# Minibinder design against a Bacillota cell wall assembly protein

The target is a cell wall assembly protein from Bacillota.

Target sequence: MSINTYQKAKELISSEGALADFVGGCSEELIRLAERKLNLSFSPIYKNYLRSFGAGNFGSQEVYGIIDKNFVNSSVPDAIWFTLSEREEIDLPDTLLVIYDTGSDELYCLDFNQIEASGEPKVVSFIPGVNIGDQTYEVIADDFGDYLLDLVEREL

Starting minibinder: SEEELDRLFERLLAEVFALAERDGMDNYQIYREFKRRAKENGASEEESKELLRGLRKELWARARQ

The two are predicted to dock like this:
């Protein structure tokens, strides 16, 4: 299910090249470095995204990922830099990886405490300013593949 | 309007980068301050996305120089 929806999203991105603005795929070594920095094990679908696209946007829809090895002096859409910054600044739980800042009161995150049987984490909402114990972790998508397809289809 | 949003973007960019130079702000501090000022100026969620997209491009360009 999730791999099929992810593959469809990739096909749509490829067919709509004028809307695609991605930095480009990253090496396995760079992905492993990012995993060590965050102390997380990324899922197969998100790793495929990183290898295929890196980070960027489809139209107005931005998807955080990996830009290069400099996770300290980086910027959006660098997920590693942003997640590390949020851990320091707002005590973001270390089981979350931020994939998008909505620009309002929500961060969309992969939640490594809610991994589906497929091995893929759910995409949830985290609300800065709400105490950790009061977070509801509203489910935005069952996994990254469903998230990406929905994002791509909304832009079309 | 698109012109109004462009003018707001240019103003916020100038203000935040001037502050960043004065105070030695890193990219995360610049991002947070820019987002805060966009909200203070009444930017909608959609407008904030566009303004932040512009900021991201600017930060990326500066990092490559």
């Amino acid at each position: 299910m999730s791999i099929n929806t992810y593959q469809k999203a990739k096909e749509l991105i490829s067919s709509e090249g004028a809307l695609a603005d991605f930095v480009g795929g990253c090496s396995e070594e760079l992905i492993r470095l990012a995993e060590r920095k965050l102390n997380l094990s990324f899922s197969p679908i998100y790793k495929n995204y990183l290898r295929s696209f890196g980070a960027g946007n489809f139209g107005s829809q931005e998807v955080y990922g990996i830009i290069d090895k400099n996770f300290v002096n980086s910027s959006v859409p660098d997920a590693i830099w942003f997640t590390l910054s949020e851990r320091e600044e707002i005590d973001l739980p270390d089981t979350l990886l931020v994939i998008y800042d909505t620009g309002s009161d929500e961060l969309y995150c992969l939640d490594f405490n809610q991994i589906e049987a497929s091995g893929e984490p759910k995409v949830v909402s985290f609300i800065p300013g709400v105490n950790i114990g009061d977070q509801t972790y509203e489910v935005i998508a069952d996994d990254f593949g469903d998230y990406l397809l929905d994002l791509v289809e909304r832009e079309l | 309007s698109e012109e109004e949003l462009d003018r707001l973007f240019e103003r916020l960019l100038a203000e935040v980068f001037a502050l960043a130079e004065r105070d030695g702000m890193d990219n995360y501090q610049i991002y947070r301050e820019f987002k805060r000022r966009a909200k203070e100026n009444g930017a909608s969620e959609e407008e904030s996305k566009e303004l932040l997209r512009g900021l991201r491009k600017e930060l990326w360009a500066r990092a490559r120089q």

All structures and effects on binding described here are computed, and none has been measured.

## Helix 2 and the target's helix

Trial 1 makes Y28E in helix 2 of the starting design, the first incumbent, and is predicted to destabilize the complex severely. Binder Tyr28 lies against Trp81, Ser85, Glu86 and Glu89 of a target helix and hydrogen bonds to Glu86. The glutamate variant cannot be placed reliably, probably because it loses the ring and brings negative charge to an acidic surface.

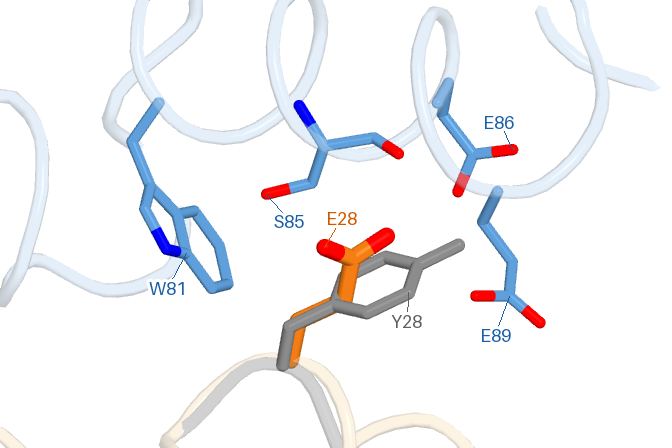
Y28E laid onto the earlier design's pose, with the old side chain gray, the new one orange, and target Trp81, Ser85, Glu86 and Glu89 blue. These views use one predicted model apiece and draw its polar contacts as dashes; the text follows the consensus of the predictions, so the two can differ.

Trial 2, Y28R, puts the opposite charge at the same position and is disfavored by the calculation. Arginine could in principle pair with the target's glutamates, yet the binding mode again becomes uncertain. Charge complementarity seems a poor substitute for the flat ring and hydroxyl of tyrosine, which stays.

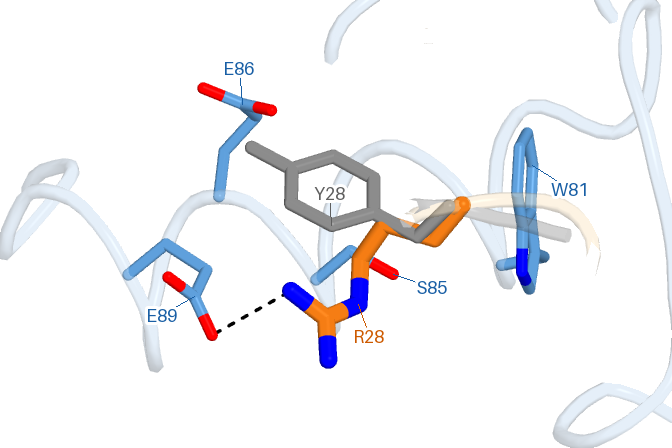
Y28R beside target Trp81, Ser85, Glu86 and Glu89.

## Along binder helices 2 and 3

In trial 3, E45N in helix 3 is predicted to be neutral. Binder Glu45 only grazes Thr102 and Ser104 in a target loop, and asparagine makes similarly faint contact with Gly103 and Ser104. Removing the charge has no evident effect in this setting, and the incumbent stands.

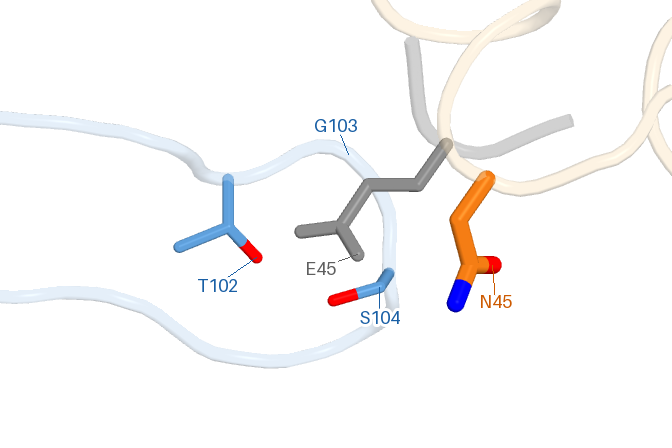
E45N near target Thr102, Gly103 and Ser104.

Trial 4 introduces L59S, further along helix 3, and is expected to leave affinity about the same. Binder Leu59 rests on target Ser75, which the shorter serine hardly reaches. A hydrophobic side chain against a small polar residue may have little to contribute. Leucine is retained.

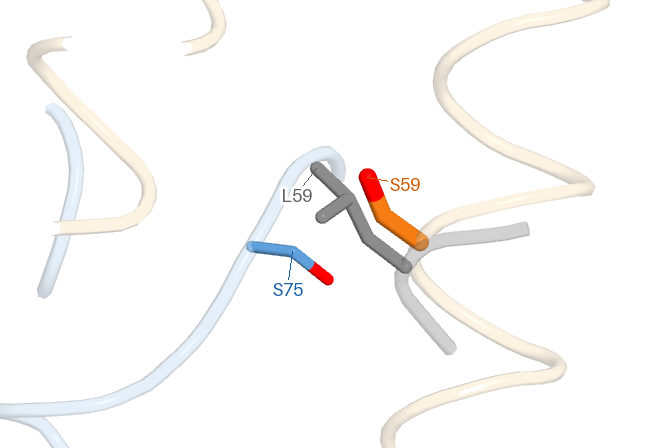
L59S next to target Ser75.

The calculation is indifferent to S48A, the helix 3 mutation of trial 5. Serine and alanine both just brush target Gly103, so the binder's hydroxyl appears dispensable here. The mutation is not adopted.

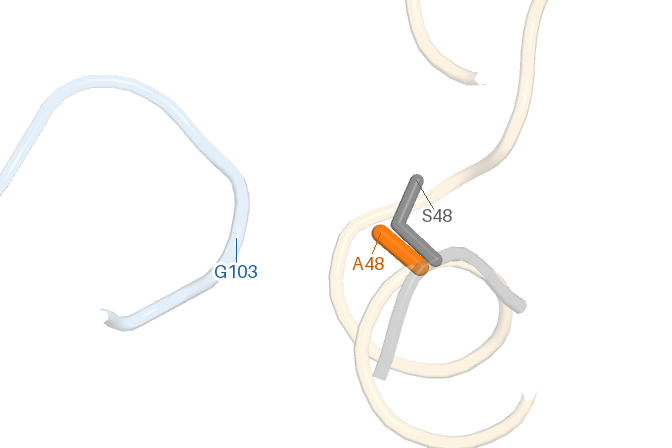
S48A next to target Gly103.

Trial 6 makes R32K in helix 2 and performs on a par with the incumbent in silico. Binder Arg32 leans on target Glu89 and forms a salt bridge with it, whereas lysine pairs with Glu86. One ion pair on the acidic helix seems about as useful as the other, and Arg32 remains.

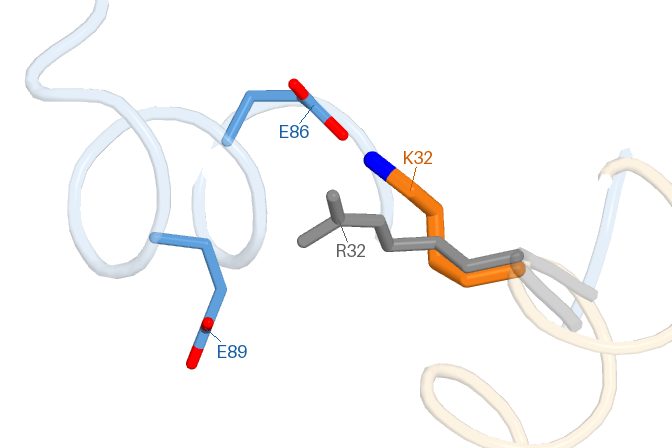
R32K with target Glu86 and Glu89.

With L52H in helix 3, trial 7 leaves the predicted stability of the complex essentially unchanged. Binder Leu52 has no persistent partner on the target, and histidine only skims Gly103. Elsewhere, the salt bridge from binder Arg32 to target Glu89 disappears, which suggests that the complex does not depend on it. Leu52 is kept.

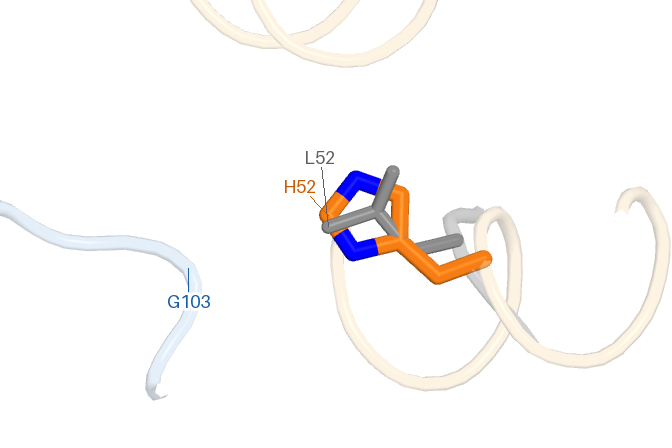
L52H near target Gly103.

Trial 8, A61K near the end of helix 3, is predicted to be neutral. Neither side chain engages the target consistently. Further away, binder Glu45 gains a hydrogen bond to target Ser104 while binder Lys49 loses contact with target Tyr100. These shifts may offset each other, and the incumbent is unchanged.

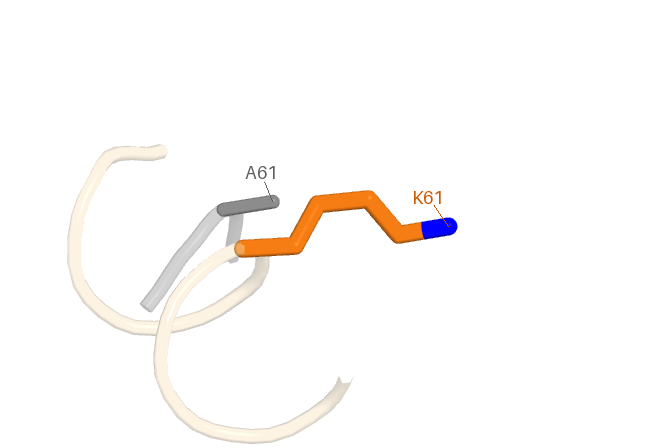
A61K, with no target residue close enough to be drawn.

Trial 9 returns to helix 2 with Y28K, which is expected to reduce affinity and is dropped. In place of tyrosine's well-defined seat across target Trp81, Ser85, Glu86 and Glu89, lysine yields no trustworthy arrangement. Since glutamate, arginine and lysine all fall short, the missing aromatic side chain is the likely common cause, with negative charge an added penalty.

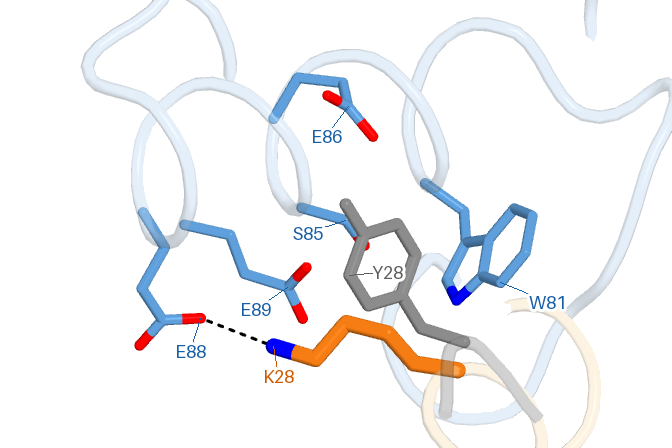
Y28K beside target Trp81, Ser85, Glu86, Glu88 and Glu89.

## The target loops around Thr102 and Ser74

In trial 10, E45D is neither favored nor disfavored by the calculation. Aspartate keeps the charge on a shorter side chain, and of glutamate's glancing contacts with target Thr102 and Ser104, only the latter survives. There was apparently little to lose, and binder Glu45 stays.

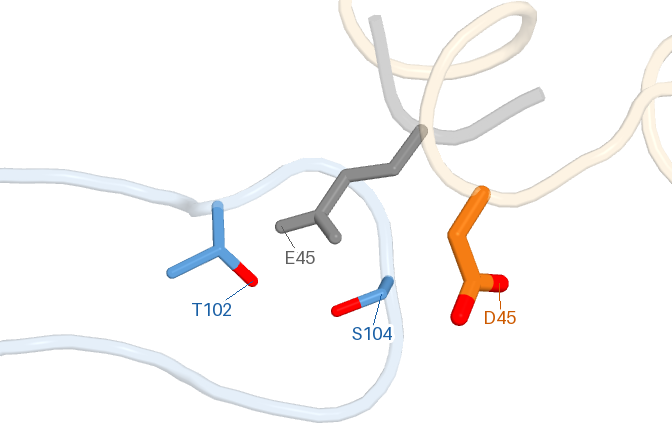
E45D near target Thr102 and Ser104.

Trial 11 makes K49R in helix 3 and is predicted to stabilize the complex. Binder Lys49 simply lies against target Tyr100. Arginine lies against both Tyr100 and Thr102, and hydrogen bonds to Tyr100 and to the Thr102 backbone. Its broad, planar guanidinium group can donate in several directions, which plausibly suits this junction of strand and loop.

Other binder residues also engage the loop: Lys35 gains a hydrogen bond to the target's Ser104 backbone, and Glu45 now contacts and hydrogen bonds to Thr102. The K49R variant becomes the incumbent.

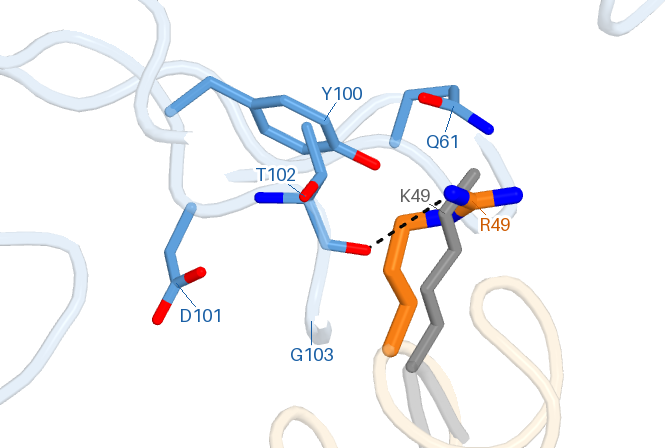
K49R with target Gln61, Tyr100, Asp101, Thr102 and Gly103.

Trial 12, N27L in helix 2, underperforms the new incumbent in silico. Binder Asn27 hydrogen bonds to the backbone of target Ser74, while leucine can only press against that residue. Binder Trp60 picks up contact with target Pro77, but hydrogen bonds from binder Glu45 to target Thr102 and from binder Arg53 to the target's Ser60 backbone are lost. Nonpolar contact apparently does not make up for the polar links, so Asn27 is retained.

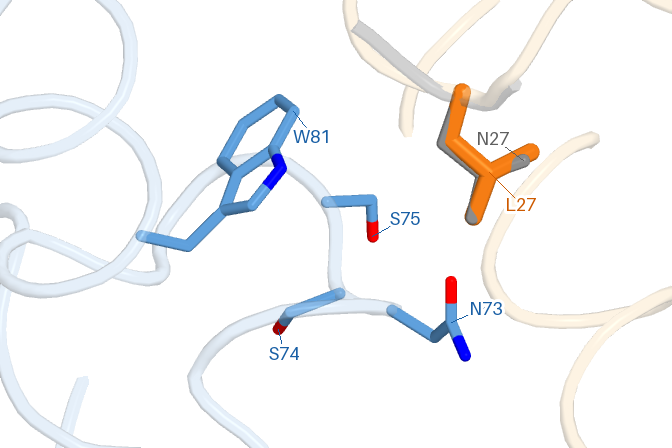
N27L beside target Asn73, Ser74, Ser75 and Trp81.

Trial 13 introduces E45A, which is expected to enhance affinity. In the incumbent, binder Glu45 hydrogen bonds to target Thr102 and Ser104 but sits close to the like-charged Glu106. Alanine gives up those bonds and still nestles against Ser104. Meanwhile, binder Asn27 gains contact with target Asn73 and hydrogen bonds to it through its own backbone.

Relief of repulsion may contribute, although E45N also removed the charge with no predicted gain. That trial preceded Arg49, so either the closer engagement of the loop or alanine's small size could explain the difference. E45A is carried forward with K49R.

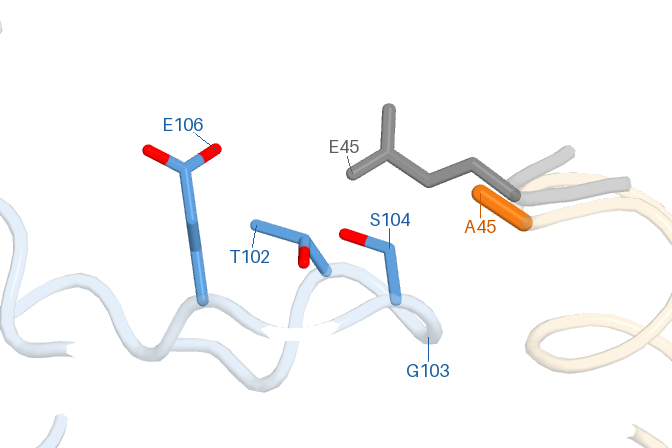
E45A near target Thr102, Gly103, Ser104 and Glu106.

The reversion R49K, in trial 14, is predicted to be deleterious. Lysine still touches target Tyr100 but loses arginine's hydrogen bonds and its contact with Thr102, and binder Ala45 slips off target Ser104. Arg49 thus keeps its predicted advantage without Glu45, and it remains in place.

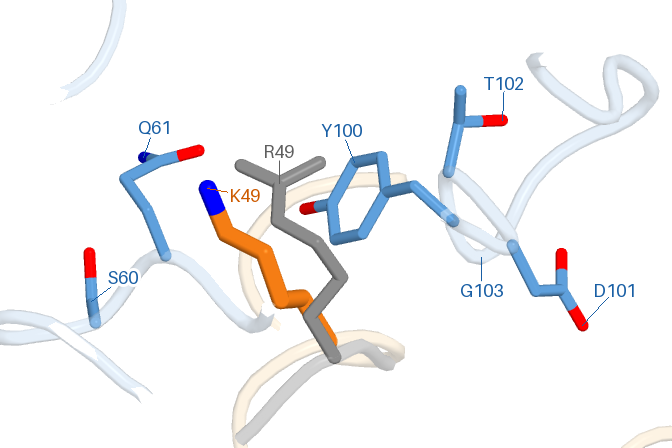
R49K with target Ser60, Gln61 and Tyr100 through Gly103.

Trial 15 makes L52R and is strongly disfavored by the calculation. In this incumbent, binder Leu52 lightly touches target Val76 and Asp101. With arginine, no dependable binding geometry emerges, so the contacts cannot explain the loss. Histidine was tolerated in the starting design, which hints that a long, charged side chain is hard to accommodate here. Leucine stays.

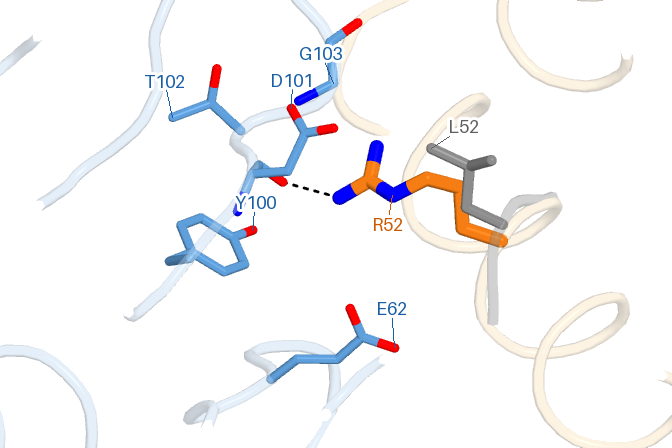
L52R near target Glu62 and Tyr100 through Gly103.

In trial 16, N27S is predicted to destabilize the complex. Serine preserves the hydrogen bond to the target's Ser74 backbone and adds one to Trp81. However, the interactions with target Asn73 vanish, as does the contact of binder Ala45 with target Ser104. Taken with N27L, this suggests that the position needs both the reach and the polarity of asparagine, which is kept.

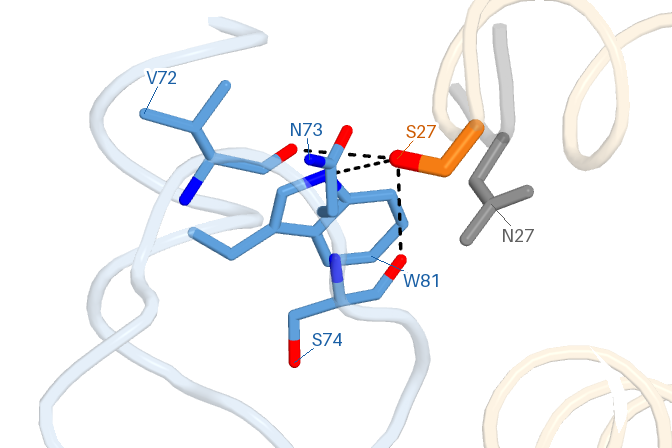
N27S beside target Val72, Asn73, Ser74 and Trp81.

## The surface around target Val76

Trial 17, Y31R in helix 2, is expected to make little difference to affinity. Binder Tyr31 covers target Val76 and Phe82 and hydrogen bonds to Asp101. Arginine holds on to Val76, loses Phe82 and forms a salt bridge with Asp101.

Elsewhere, binder Arg56 settles against target Glu62 and binder Trp60 hydrogen bonds to the Val76 backbone, while binder Asn27 and Ala45 let go of target Asn73 and Ser104, respectively. The gains and losses seem to cancel, and Tyr31 is retained.

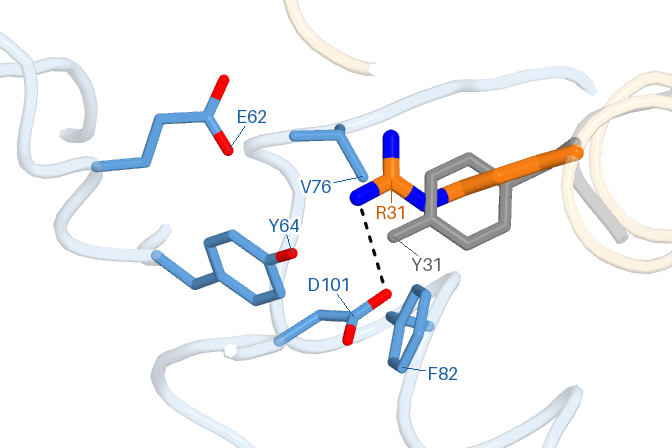
Y31R with target Glu62, Tyr64, Val76, Phe82 and Asp101.

Trial 18 makes R56G in helix 3 and outperforms the incumbent in silico by a wide margin. Binder Arg56 hydrogen bonds to target Asn57, forms a salt bridge with Glu62 and lies across Val76 and Pro77. Glycine has only fleeting contact with Ser75 and Val76. Its neighbors adjust: binder Arg53 trades its hydrogen bond to the target's Ser60 backbone for contact with Asn57, and binder Lys57 gains a salt bridge to target Asp21.

The contacts alone do not readily explain so large a gain, particularly as glycine usually weakens a helix. The bulky arginine may have crowded the interface, or been costly to strip of water. R56G joins the incumbent.

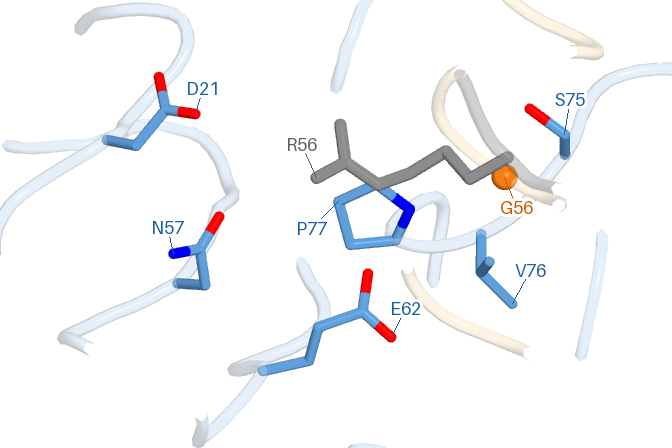
R56G with target Asp21, Asn57, Glu62, Ser75, Val76 and Pro77.

In trial 19, A63N at the end of helix 3 is predicted to be neutral. Binder Ala63 has no lasting target contact, whereas asparagine hydrogen bonds to the backbone of target Asn73, and binder Trp60 gains contact with target Ser74. A bond this peripheral may offer little over bonding to water, and the mutation is not adopted.

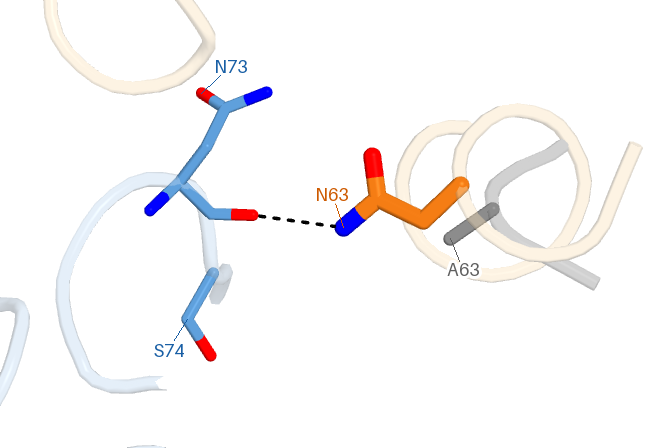
A63N near target Asn73 and Ser74.

## The whole interface

The best design overall carries E45A, K49R and R56G. Its interface is modelled with confidence, and its complex is predicted to be far more stable than that of the starting design.

Final minibinder: SEEELDRLFERLLAEVFALAERDGMDNYQIYREFKRRAKENGASAEESRELLRGLGKELWARARQ

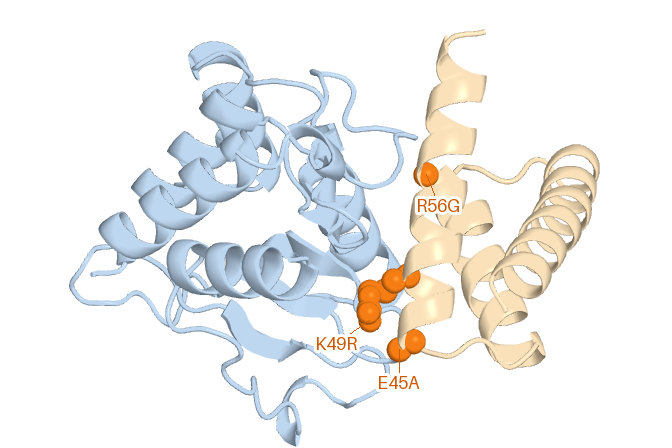
The final complex, with the target pale blue, the binder pale orange and the side chains that differ from the start shown as orange spheres.

## What this target wants from a binder

On binder helix 2, the predictions favor tyrosine at position 28, lying along the target helix from Trp81 to Glu89, and asparagine at 27, holding target Asn73 and Ser74. Position 31 accepts tyrosine or arginine, both of which reach target Val76 and Asp101. Binder Lys35 and Lys39 pair with target Asp101 and Asp105 in the final model, although neither was varied.

On helix 3, they favor arginine at 49, hydrogen bonding to target Tyr100 and Thr102, and a small, uncharged alanine at 45. The largest predicted gain comes from glycine at 56, though other small residues are untested there. Also untested are binder Arg53, Lys57 and Trp60, which meet target Asn57 and Glu62, Asp21, and Ile67, respectively.

The calculations argue against charged residues at 28, especially glutamate, and against leucine or serine at 27, lysine at 49, and arginine at 52 or 56. The substitutions tried at 32, 48, 59, 61 and 63 are predicted to change little. Although much of this site is acidic, the predictions favor positive charge only in particular places, and even a side chain that makes a salt bridge can be worth removing.